A leucine in a loop near the target's N terminus lay against both the framework and CDR3 of the starting nanobody, at one end of a largely hydrophobic site. The target was the UPF0434 protein DesfrDRAFT_3644 from Desulfovibrionales. Every structure and binding verdict here came from computation, and none from experiment.

Target sequence: MTINPDLLTILACPKCKGELTVLGEGEGLACKPCGVVYPVRDDIPIMLVEEAVPQAEWDAGKRSVKD

Starting nanobody, numbered sequentially rather than by an antibody scheme: QVQLQESGGGLVAAGGSLRLSCAASGNTSSIDIEGWYRQAPGKERELVASIIDKRMRFYADSVKGRFTISRDNAKNTVYLAMASLKPEDTAVYYCAAVVLPSGLKIGPGVDYEPYWGQGTQVTVSS

Folding the sequences together gives this model.
């Protein structure tokens, strides 16, 4: 079986295309280079740049840019 | 160390439905990501849907609203419910399981150990 080393590439930051870290038992997907967290709602990640919450605001409890 | 067995493929008319199943065995507690990929003749294998950490659902844009991924935790079985099927959905569908040795990180360059099923053919007639 041929192993494709980029199988996880599509599951990447929508802005920088880099790696994401799963936070807080699946509450968000953090992109360290961009300094943001993509929220997860109803088990669906909101993979949109305009919906990303800055890391500092996320750490303070914010879960949506529109709150 | 992880074995995957797909089932449920076949021939279906456009607009029809199918449900694929993928039973996992072996060291299933180590699996971090489960998913379905597909490969049409002459094309690259592409992600269809995945479950991350048994909970978070991810779908390719081409299947959103038509396909649903789910799992039965007691049976270690992942399902792909496919509705409103189109001829362009014709492909070999592969179940995949991914072990992430360095924690729950996803994206390019992440270290991972993939396991694949043998594939099941889905053919959608026009």
């Amino acid at each position: 079986m041929t192993i494709n080393p980029d199988l996880l590439t599509i599951l990447a930051c929508p802005k920088c295309k880099g790696e994401l870290t799963v936070l807080g038992e699946g509450e968000g997907l953090a992109c360290k280079p961009c300094g943001v967290v993509y929220p997860v709602r109803d088990d669906i990640p909101i993979m949109l740049v305009e919906e990303a919450v800055p890391q500092a605001e996320w750490d303070a409890g914010k879960r949506s840019v529109k709150d | 160390q992880v074995q995957l067995q797909e089932s449920g493929g076949g021939l279906v008319a456009a607009g029809g439905s199918l449900r694929l199943s993928c039973a996992a065995s072996g060291n299933t507690s180590s699996i971090d990501i489960e998913g379905w990929y597909r490969q049409a003749p002459g094309k690259e294998r592409e992600l269809v849907a995945s479950i991350i950490d048994k909970r978070m659902r991810f779908y390719a844009d081409s299947v959103k609203g038509r396909f649903t991924i789910s799992r039965d935790n007691a049976k270690n079985t992942v399902y792909l419910a496919m509705a409103s099927l189109k001829p362009e959905d014709t492909a070999v569908y592969y179940c995949a399981a991914v072990v992430l040795p360095s924690g729950l990180k996803i994206g390019p360059g992440v270290d991972y150990e993939p396991y694949w099923g043998q594939g099941t053919q889905v053919t959608v007639s026009s």

That leucine was target Leu7. Nearby, the nanobody's CDR3 made backbone hydrogen bonds with target Leu8, Leu11, Leu20 and Val22, while CDR2 reached target Glu25 and the stretch from Asp43 to Pro45. Each mutant carried swaps in the nanobody and was compared with the template, the best design up to that point.

The p.Tyr59Leu/p.Pro108Ile/p.Tyr112His mutant's affinity was estimated to be lower than the template's. In CDR3, Pro108 had packed on target Thr9, Lys17 and Gly18, and Tyr112 had covered target Leu7 and Leu8 while hydrogen bonding to the backbone there. Tyr59 had only grazed target Ile44. The mutant had no reliable pose, and no single swap could be blamed.

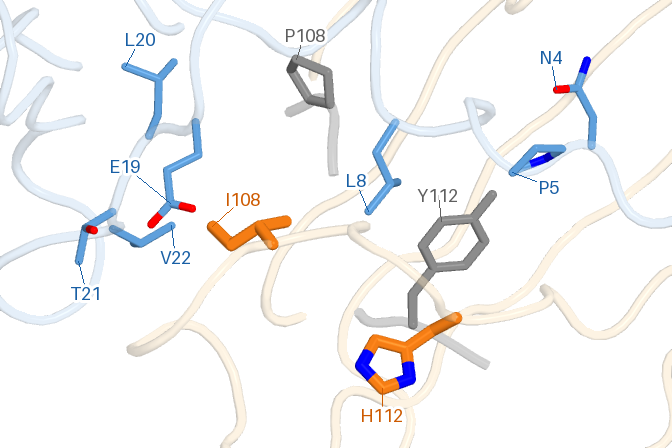
p.Pro108Ile and p.Tyr112His overlaid on the earlier pose near target Pro5, Leu8 and Glu19, with old side chains gray, new ones orange and target residues blue. Each close-up shows one of several predicted models, with close polar atoms joined by dashes; the text follows the consensus of the predictions, so the two can differ.

Judged against the template, p.Ile52Tyr/p.Arg57Leu/p.Phe58Ala conferred diminished predicted binding. In CDR2, Ile52 had hardly reached the target, Arg57 had paired its backbone with target Asp43, and Phe58 had rested on target Leu11 and Met47. Alanine probably covered that greasy patch poorly, but the swaps came together and the pose was uncertain.

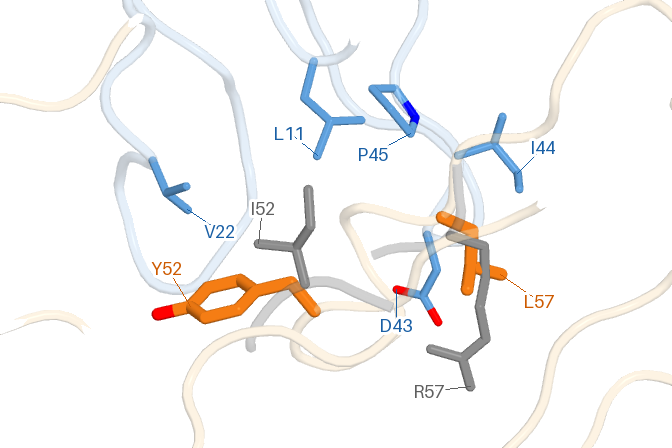
p.Ile52Tyr and p.Arg57Leu overlaid on the earlier pose, beside target Leu11, Val22 and Asp43.

Relative to the template, p.Arg55Lys/p.Val98Ile was predicted to favor complex formation, and it became the new template. Arg55 in CDR2 had touched target Glu25 and Asp43 and hydrogen bonded to the Glu25 backbone; lysine kept the charge but touched only Asp43. Neither residue at CDR3 position 98 made steady contact, and the nanobody's Val110 and Tyr112 lost interactions. The contacts did not explain the gain.

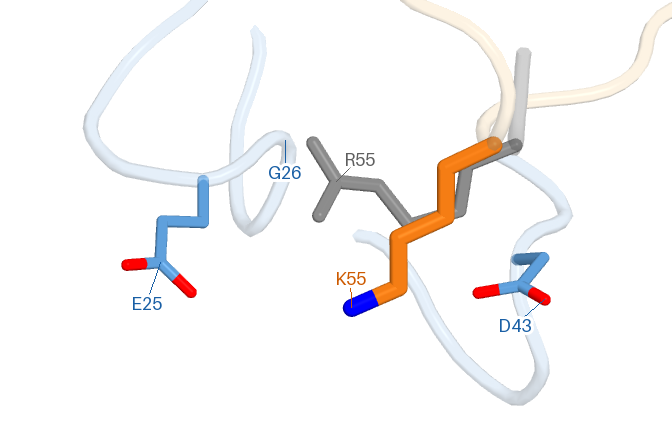
p.Arg55Lys with target Glu25, Gly26 and Asp43.

Upon p.Met56Asn, the complex was computed to form far less readily. Met56 in CDR2 had nestled among target Gly26, Leu29, Val40 and Pro45. A shorter, polar amide may have filled that hollow poorly in this template, although no dependable pose emerged to show it.

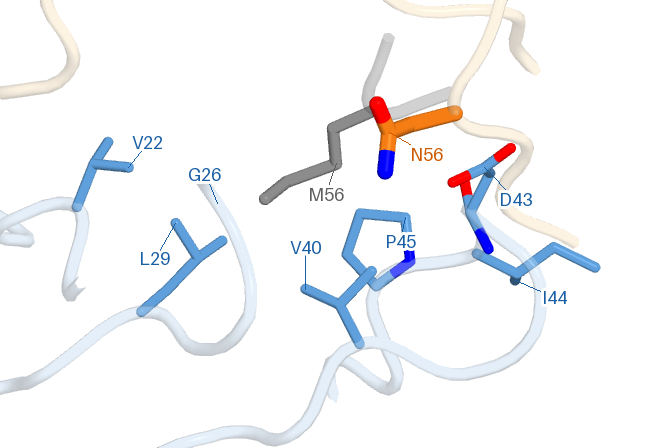
p.Met56Asn among target Gly26, Leu29, Val40 and Pro45.

In the model, p.Ile106Thr/p.Tyr112Gln appeared to compromise binding severely. Ile106 in CDR3 had sat against target Leu11, Leu20 and Leu29, and Tyr112 against target Leu7 and Leu8. Both swaps offered polar groups to leucines, a plausible cause, but their shares were inseparable and the mutant could not be placed confidently.

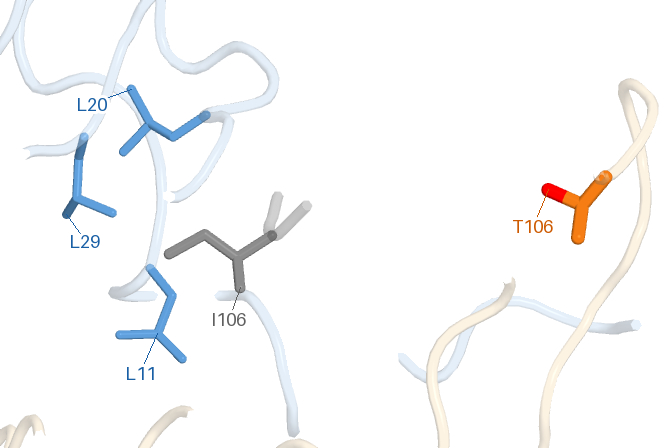
p.Ile106Thr overlaid on the earlier pose, with target Leu11, Leu20 and Leu29.

As for p.Phe58Asp, the nanobody ended up with weaker predicted binding and no settled pose. Phe58 had leaned on target Leu11. Burying a carboxylate against a leucine costs hydration and returns little, which likely accounted for the loss.

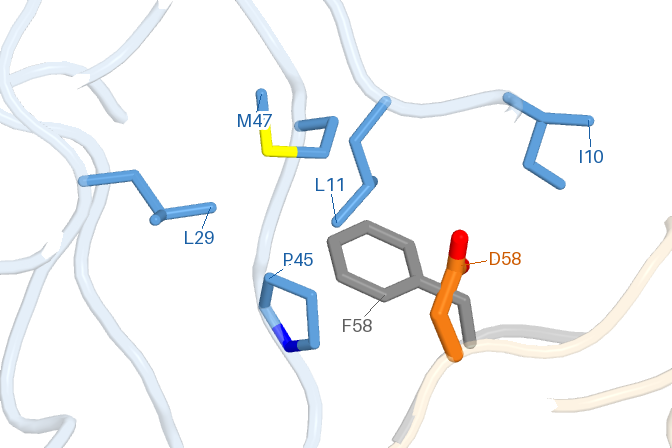
p.Phe58Asp near target Ile10, Leu11 and Met47.

The p.Glu113Asp mutant's affinity was estimated to be below the template's. Glu113 in CDR3 had no lasting target contact, and the swap merely shortened an acidic side chain. The pose became uncertain, and the contacts offered no reason.

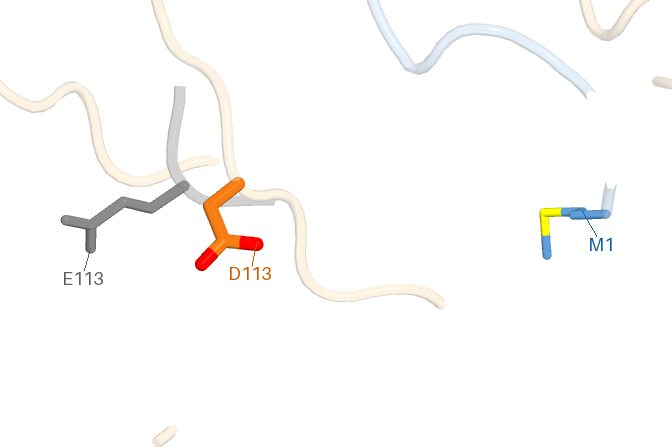
p.Glu113Asp with target Met1.

Against the template, p.Pro114Trp conferred poorer modelled binding. Pro114, late in CDR3, had packed on target Leu7. A bulky indole may have crowded that spot, though the mutant gave no trustworthy pose to check.

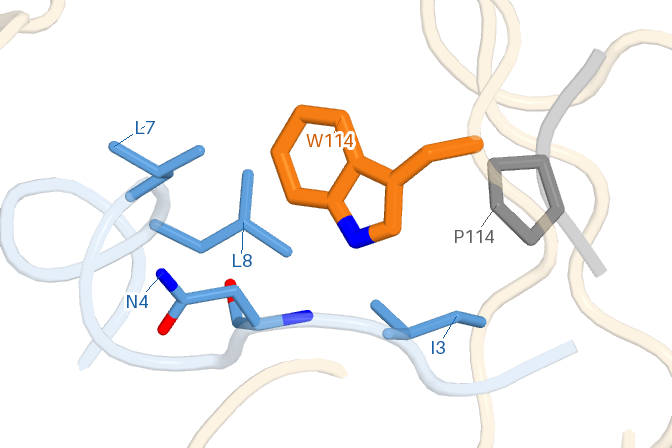
p.Pro114Trp near target Ile3, Leu7 and Leu8.

Relative to the template, p.Met56Asn/p.Arg57Ile/p.Leu104Ile was predicted to disfavor complex formation strongly. It repeated the loss of Met56 and removed the charge behind Arg57's salt bridge to target Asp43. It also altered CDR3's Leu104, which had held target Val22 through both backbone and side chain. No reliable pose resulted, and any of these could have contributed.

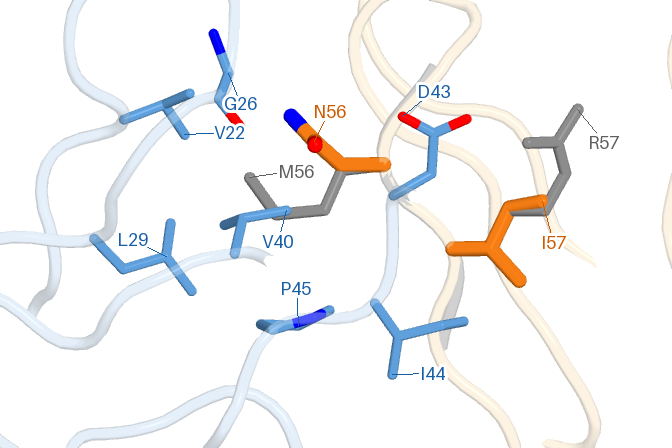
p.Met56Asn and p.Arg57Ile overlaid on the earlier pose, near target Val40, Asp43 and Pro45.

With p.Pro108Phe, the modelled complex formed far less readily and lacked a clear pose. Pro108 had touched target Lys17 in this template. Proline is compact and restricts the backbone, so its replacement may have loosened the CDR3 turn or overfilled the space.

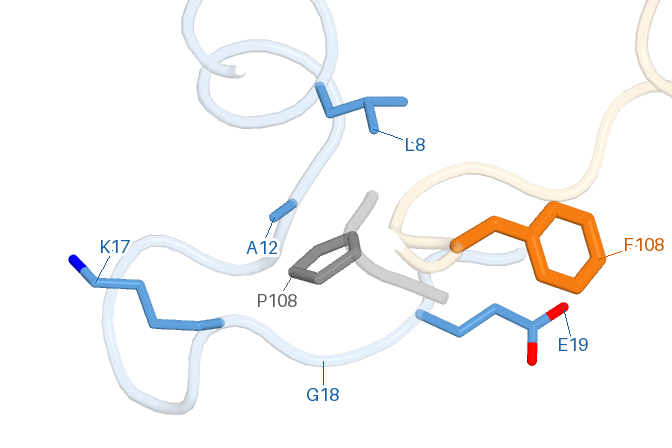
p.Pro108Phe beside target Lys17, Gly18 and Glu19.

By computation, p.Ile98Arg/p.Leu104Gly/p.Asp111Tyr appeared to compromise binding heavily. Of these CDR3 residues, only Leu104 had steadily engaged the target, at Val22. Glycine removed that side chain and freed the backbone, but the other swaps might also have disturbed the loop, and the pose was unresolved.

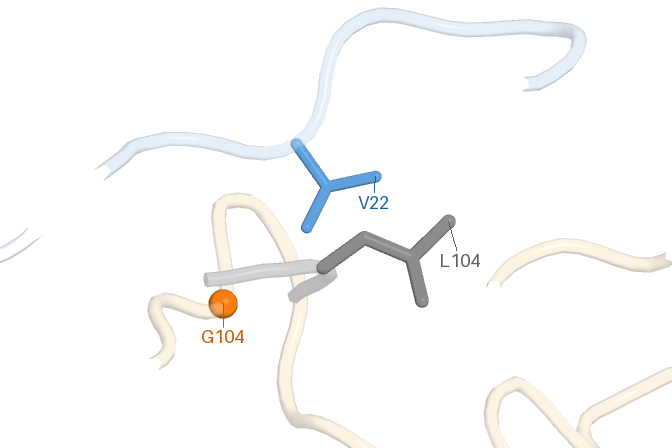
p.Leu104Gly with target Val22.

After p.Leu104Thr alone, the nanobody was expected to bind worse. Threonine is shorter, more polar and branched near the backbone, so it probably could not reproduce leucine's fit on target Val22. The pose was too uncertain to confirm this.

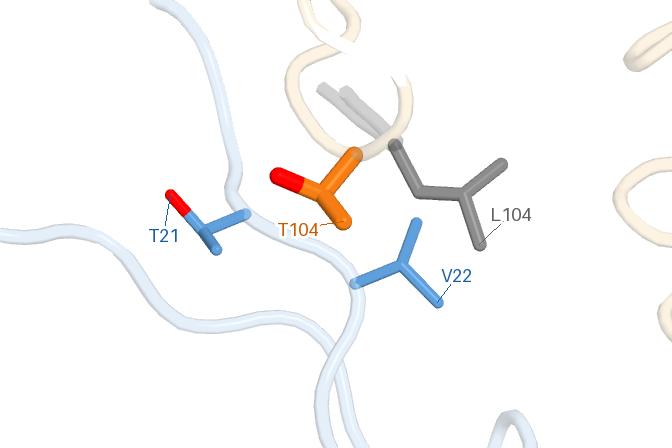
p.Leu104Thr beside target Thr21 and Val22.

The p.Phe58Ile mutant's affinity was estimated to be higher than the template's, and the swap was kept. Isoleucine retained the contact with target Leu11 and added target Pro45. The pose shifted: the nanobody's Arg45 reached target Leu7, its Tyr112 and Pro114 gained interactions with target Leu8, and its Ile106 left target Leu29. Taken with the aspartate result, this suggested a position that needed hydrophobicity but no aromatic ring.

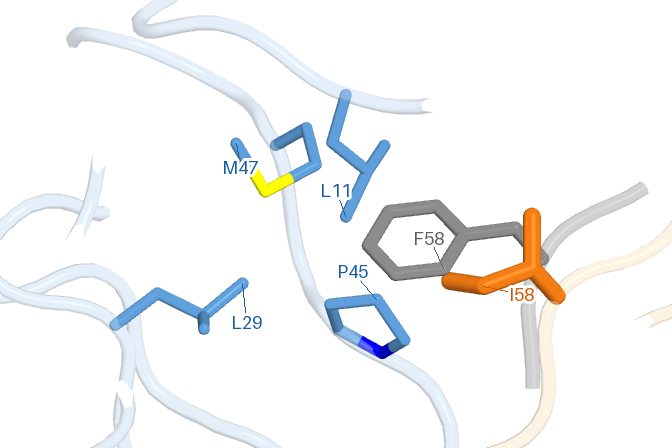
p.Phe58Ile with target Leu11, Leu29 and Pro45.

Judged against that new template, p.Ser50Val/p.Met56Asn/p.Pro114Asp conferred improved predicted binding and replaced it. Asn56 gave up target Leu29 but kept Gly26, Val40 and Pro45, and hydrogen bonded to the Gly26 backbone. Position 114 moved from target Leu8 to Leu7, while CDR2 position 50 remained marginal. The asparagine had hurt earlier, so the shifted pose or its companion swaps may have accommodated it; none could be credited alone.

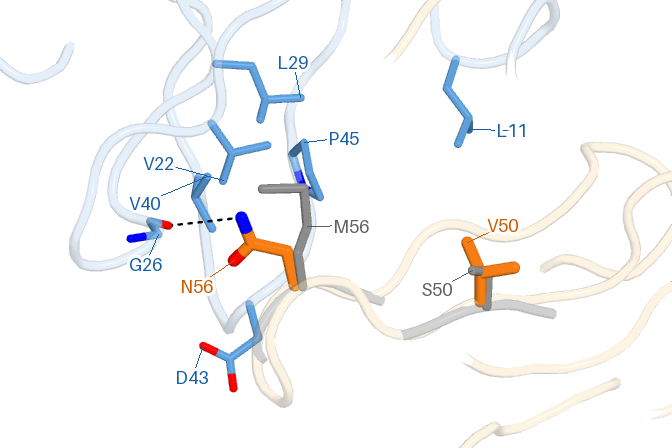
p.Met56Asn and p.Ser50Val near target Leu11, Gly26, Val40 and Pro45.

Relative to the template, p.Arg57Lys/p.Leu100Phe/p.Ile106Tyr was computed to disfavor the complex sharply, leaving no credible pose. Arg57 had hydrogen bonded to the backbone of target Asp42 and Asp43, and CDR3's Leu100 had only brushed target Leu8. Ile106 had fitted against target Leu11 and Leu20, where tyrosine was perhaps too large, though that swap was not isolated.

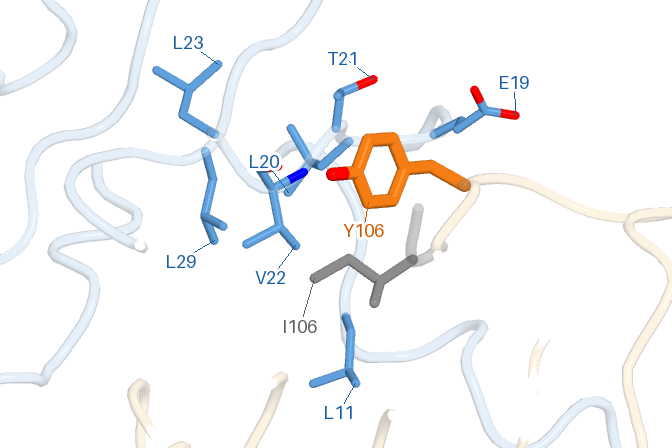
p.Ile106Tyr overlaid on the earlier pose, among target Leu11, Leu20 and Leu29.

Upon p.Pro108Ile, the complex was predicted to form much less readily, again without a firm pose. Pro108 had lain on target Thr9, Lys17 and Gly18. Since aliphatic and aromatic replacements both fared badly, proline's shape probably mattered more than hydrophobicity.

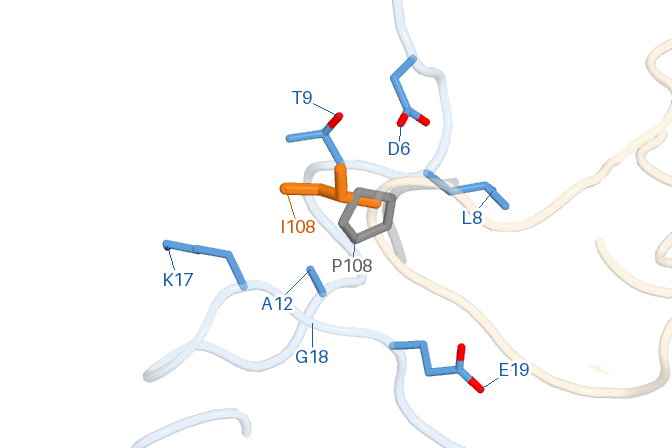
p.Pro108Ile near target Thr9, Lys17 and Gly18.

In the model, p.Lys55His appeared to boost binding, and it entered the template. Lys55 had touched target Glu25 and formed a salt bridge with target Asp43; histidine dropped the bridge and lay on Glu25 and Gly26. The nanobody's Tyr59, Ile98 and Ile106 picked up target Ile44, Leu7 and Val22, respectively, while Asn56 lost its hydrogen bond and its contact with target Val40. A compact ring apparently suited this loop better than a long cation.

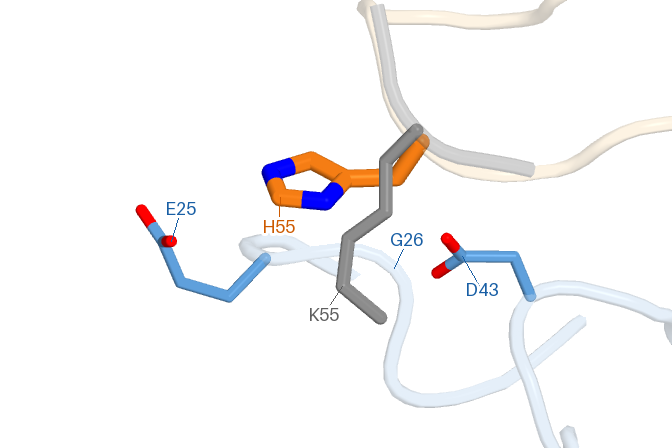
p.Lys55His with target Glu25, Gly26 and Asp43.

As for p.Leu104Ile, the nanobody ended up with far weaker predicted binding. The backbone hydrogen bond to target Val22 survived, but the side-chain packing did not. The nanobody's Ile52 also lost Val22, and His55 left target Glu25 and Gly26, although Asn56 regained target Val40. As with threonine, branching next to the backbone seemed to spoil the fit.

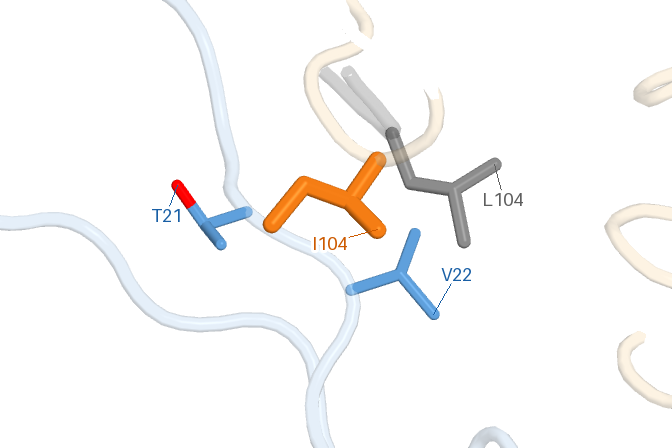
p.Leu104Ile beside target Thr21 and Val22.

The p.Gly107Lys mutant's affinity was estimated to be far below the template's. Gly107 in CDR3 had made backbone hydrogen bonds with target Leu8 and Leu11. So close an approach probably left no room for a side chain, though the mutant's pose was undetermined.

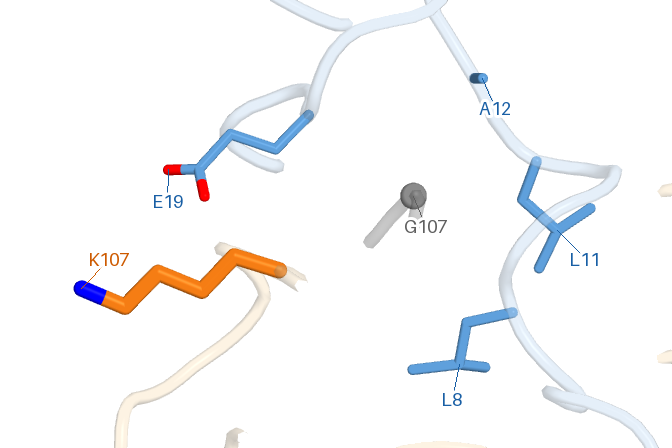
p.Gly107Lys overlaid on the earlier pose, near target Leu8, Leu11 and Ala12.

The best design overall was therefore p.Ser50Val/p.Arg55His/p.Met56Asn/p.Phe58Ile/p.Val98Ile/p.Pro114Asp. It was predicted to bind far better than the starting nanobody, with moderate confidence in its interface.

Final sequence: QVQLQESGGGLVAAGGSLRLSCAASGNTSSIDIEGWYRQAPGKERELVAVIIDKHNRIYADSVKGRFTISRDNAKNTVYLAMASLKPEDTAVYYCAAIVLPSGLKIGPGVDYEDYWGQGTQVTVSS

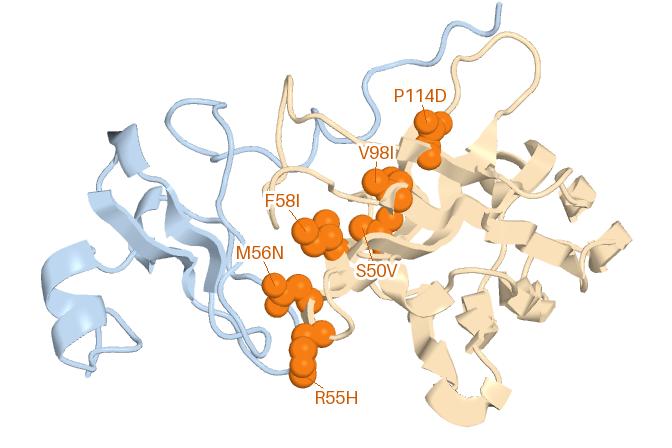
The whole final complex, with the target pale blue, the nanobody pale orange and side chains that differ from the start as orange spheres.

The predictions favored a binder whose CDR3 paired backbone to backbone with the target. That meant leucine at 104 on target Val22, glycine at 107 against target Leu8 and Leu11, and proline at 108 by target Lys17 and Gly18. Ile106 among the target's leucines, Tyr112 over target Leu7 and Leu8, and Arg57 at target Asp43 also seemed worth keeping, though they were changed only in combination. Framework Tyr37 and Trp116 on target Leu7, and Lys105's salt bridge to target Glu19, persisted untested.

The nanobody's CDR2 offered more room for gains: the predictions preferred isoleucine at 58 against target Leu11 and Pro45, and histidine at 55 on target Glu25 and Gly26, while asparagine at 56 depended on its context. They disfavored an acid at 58, beta-branching at 104, lysine at 107, bulkier residues at 108, tryptophan at 114 and, for unclear reasons, aspartate at 113.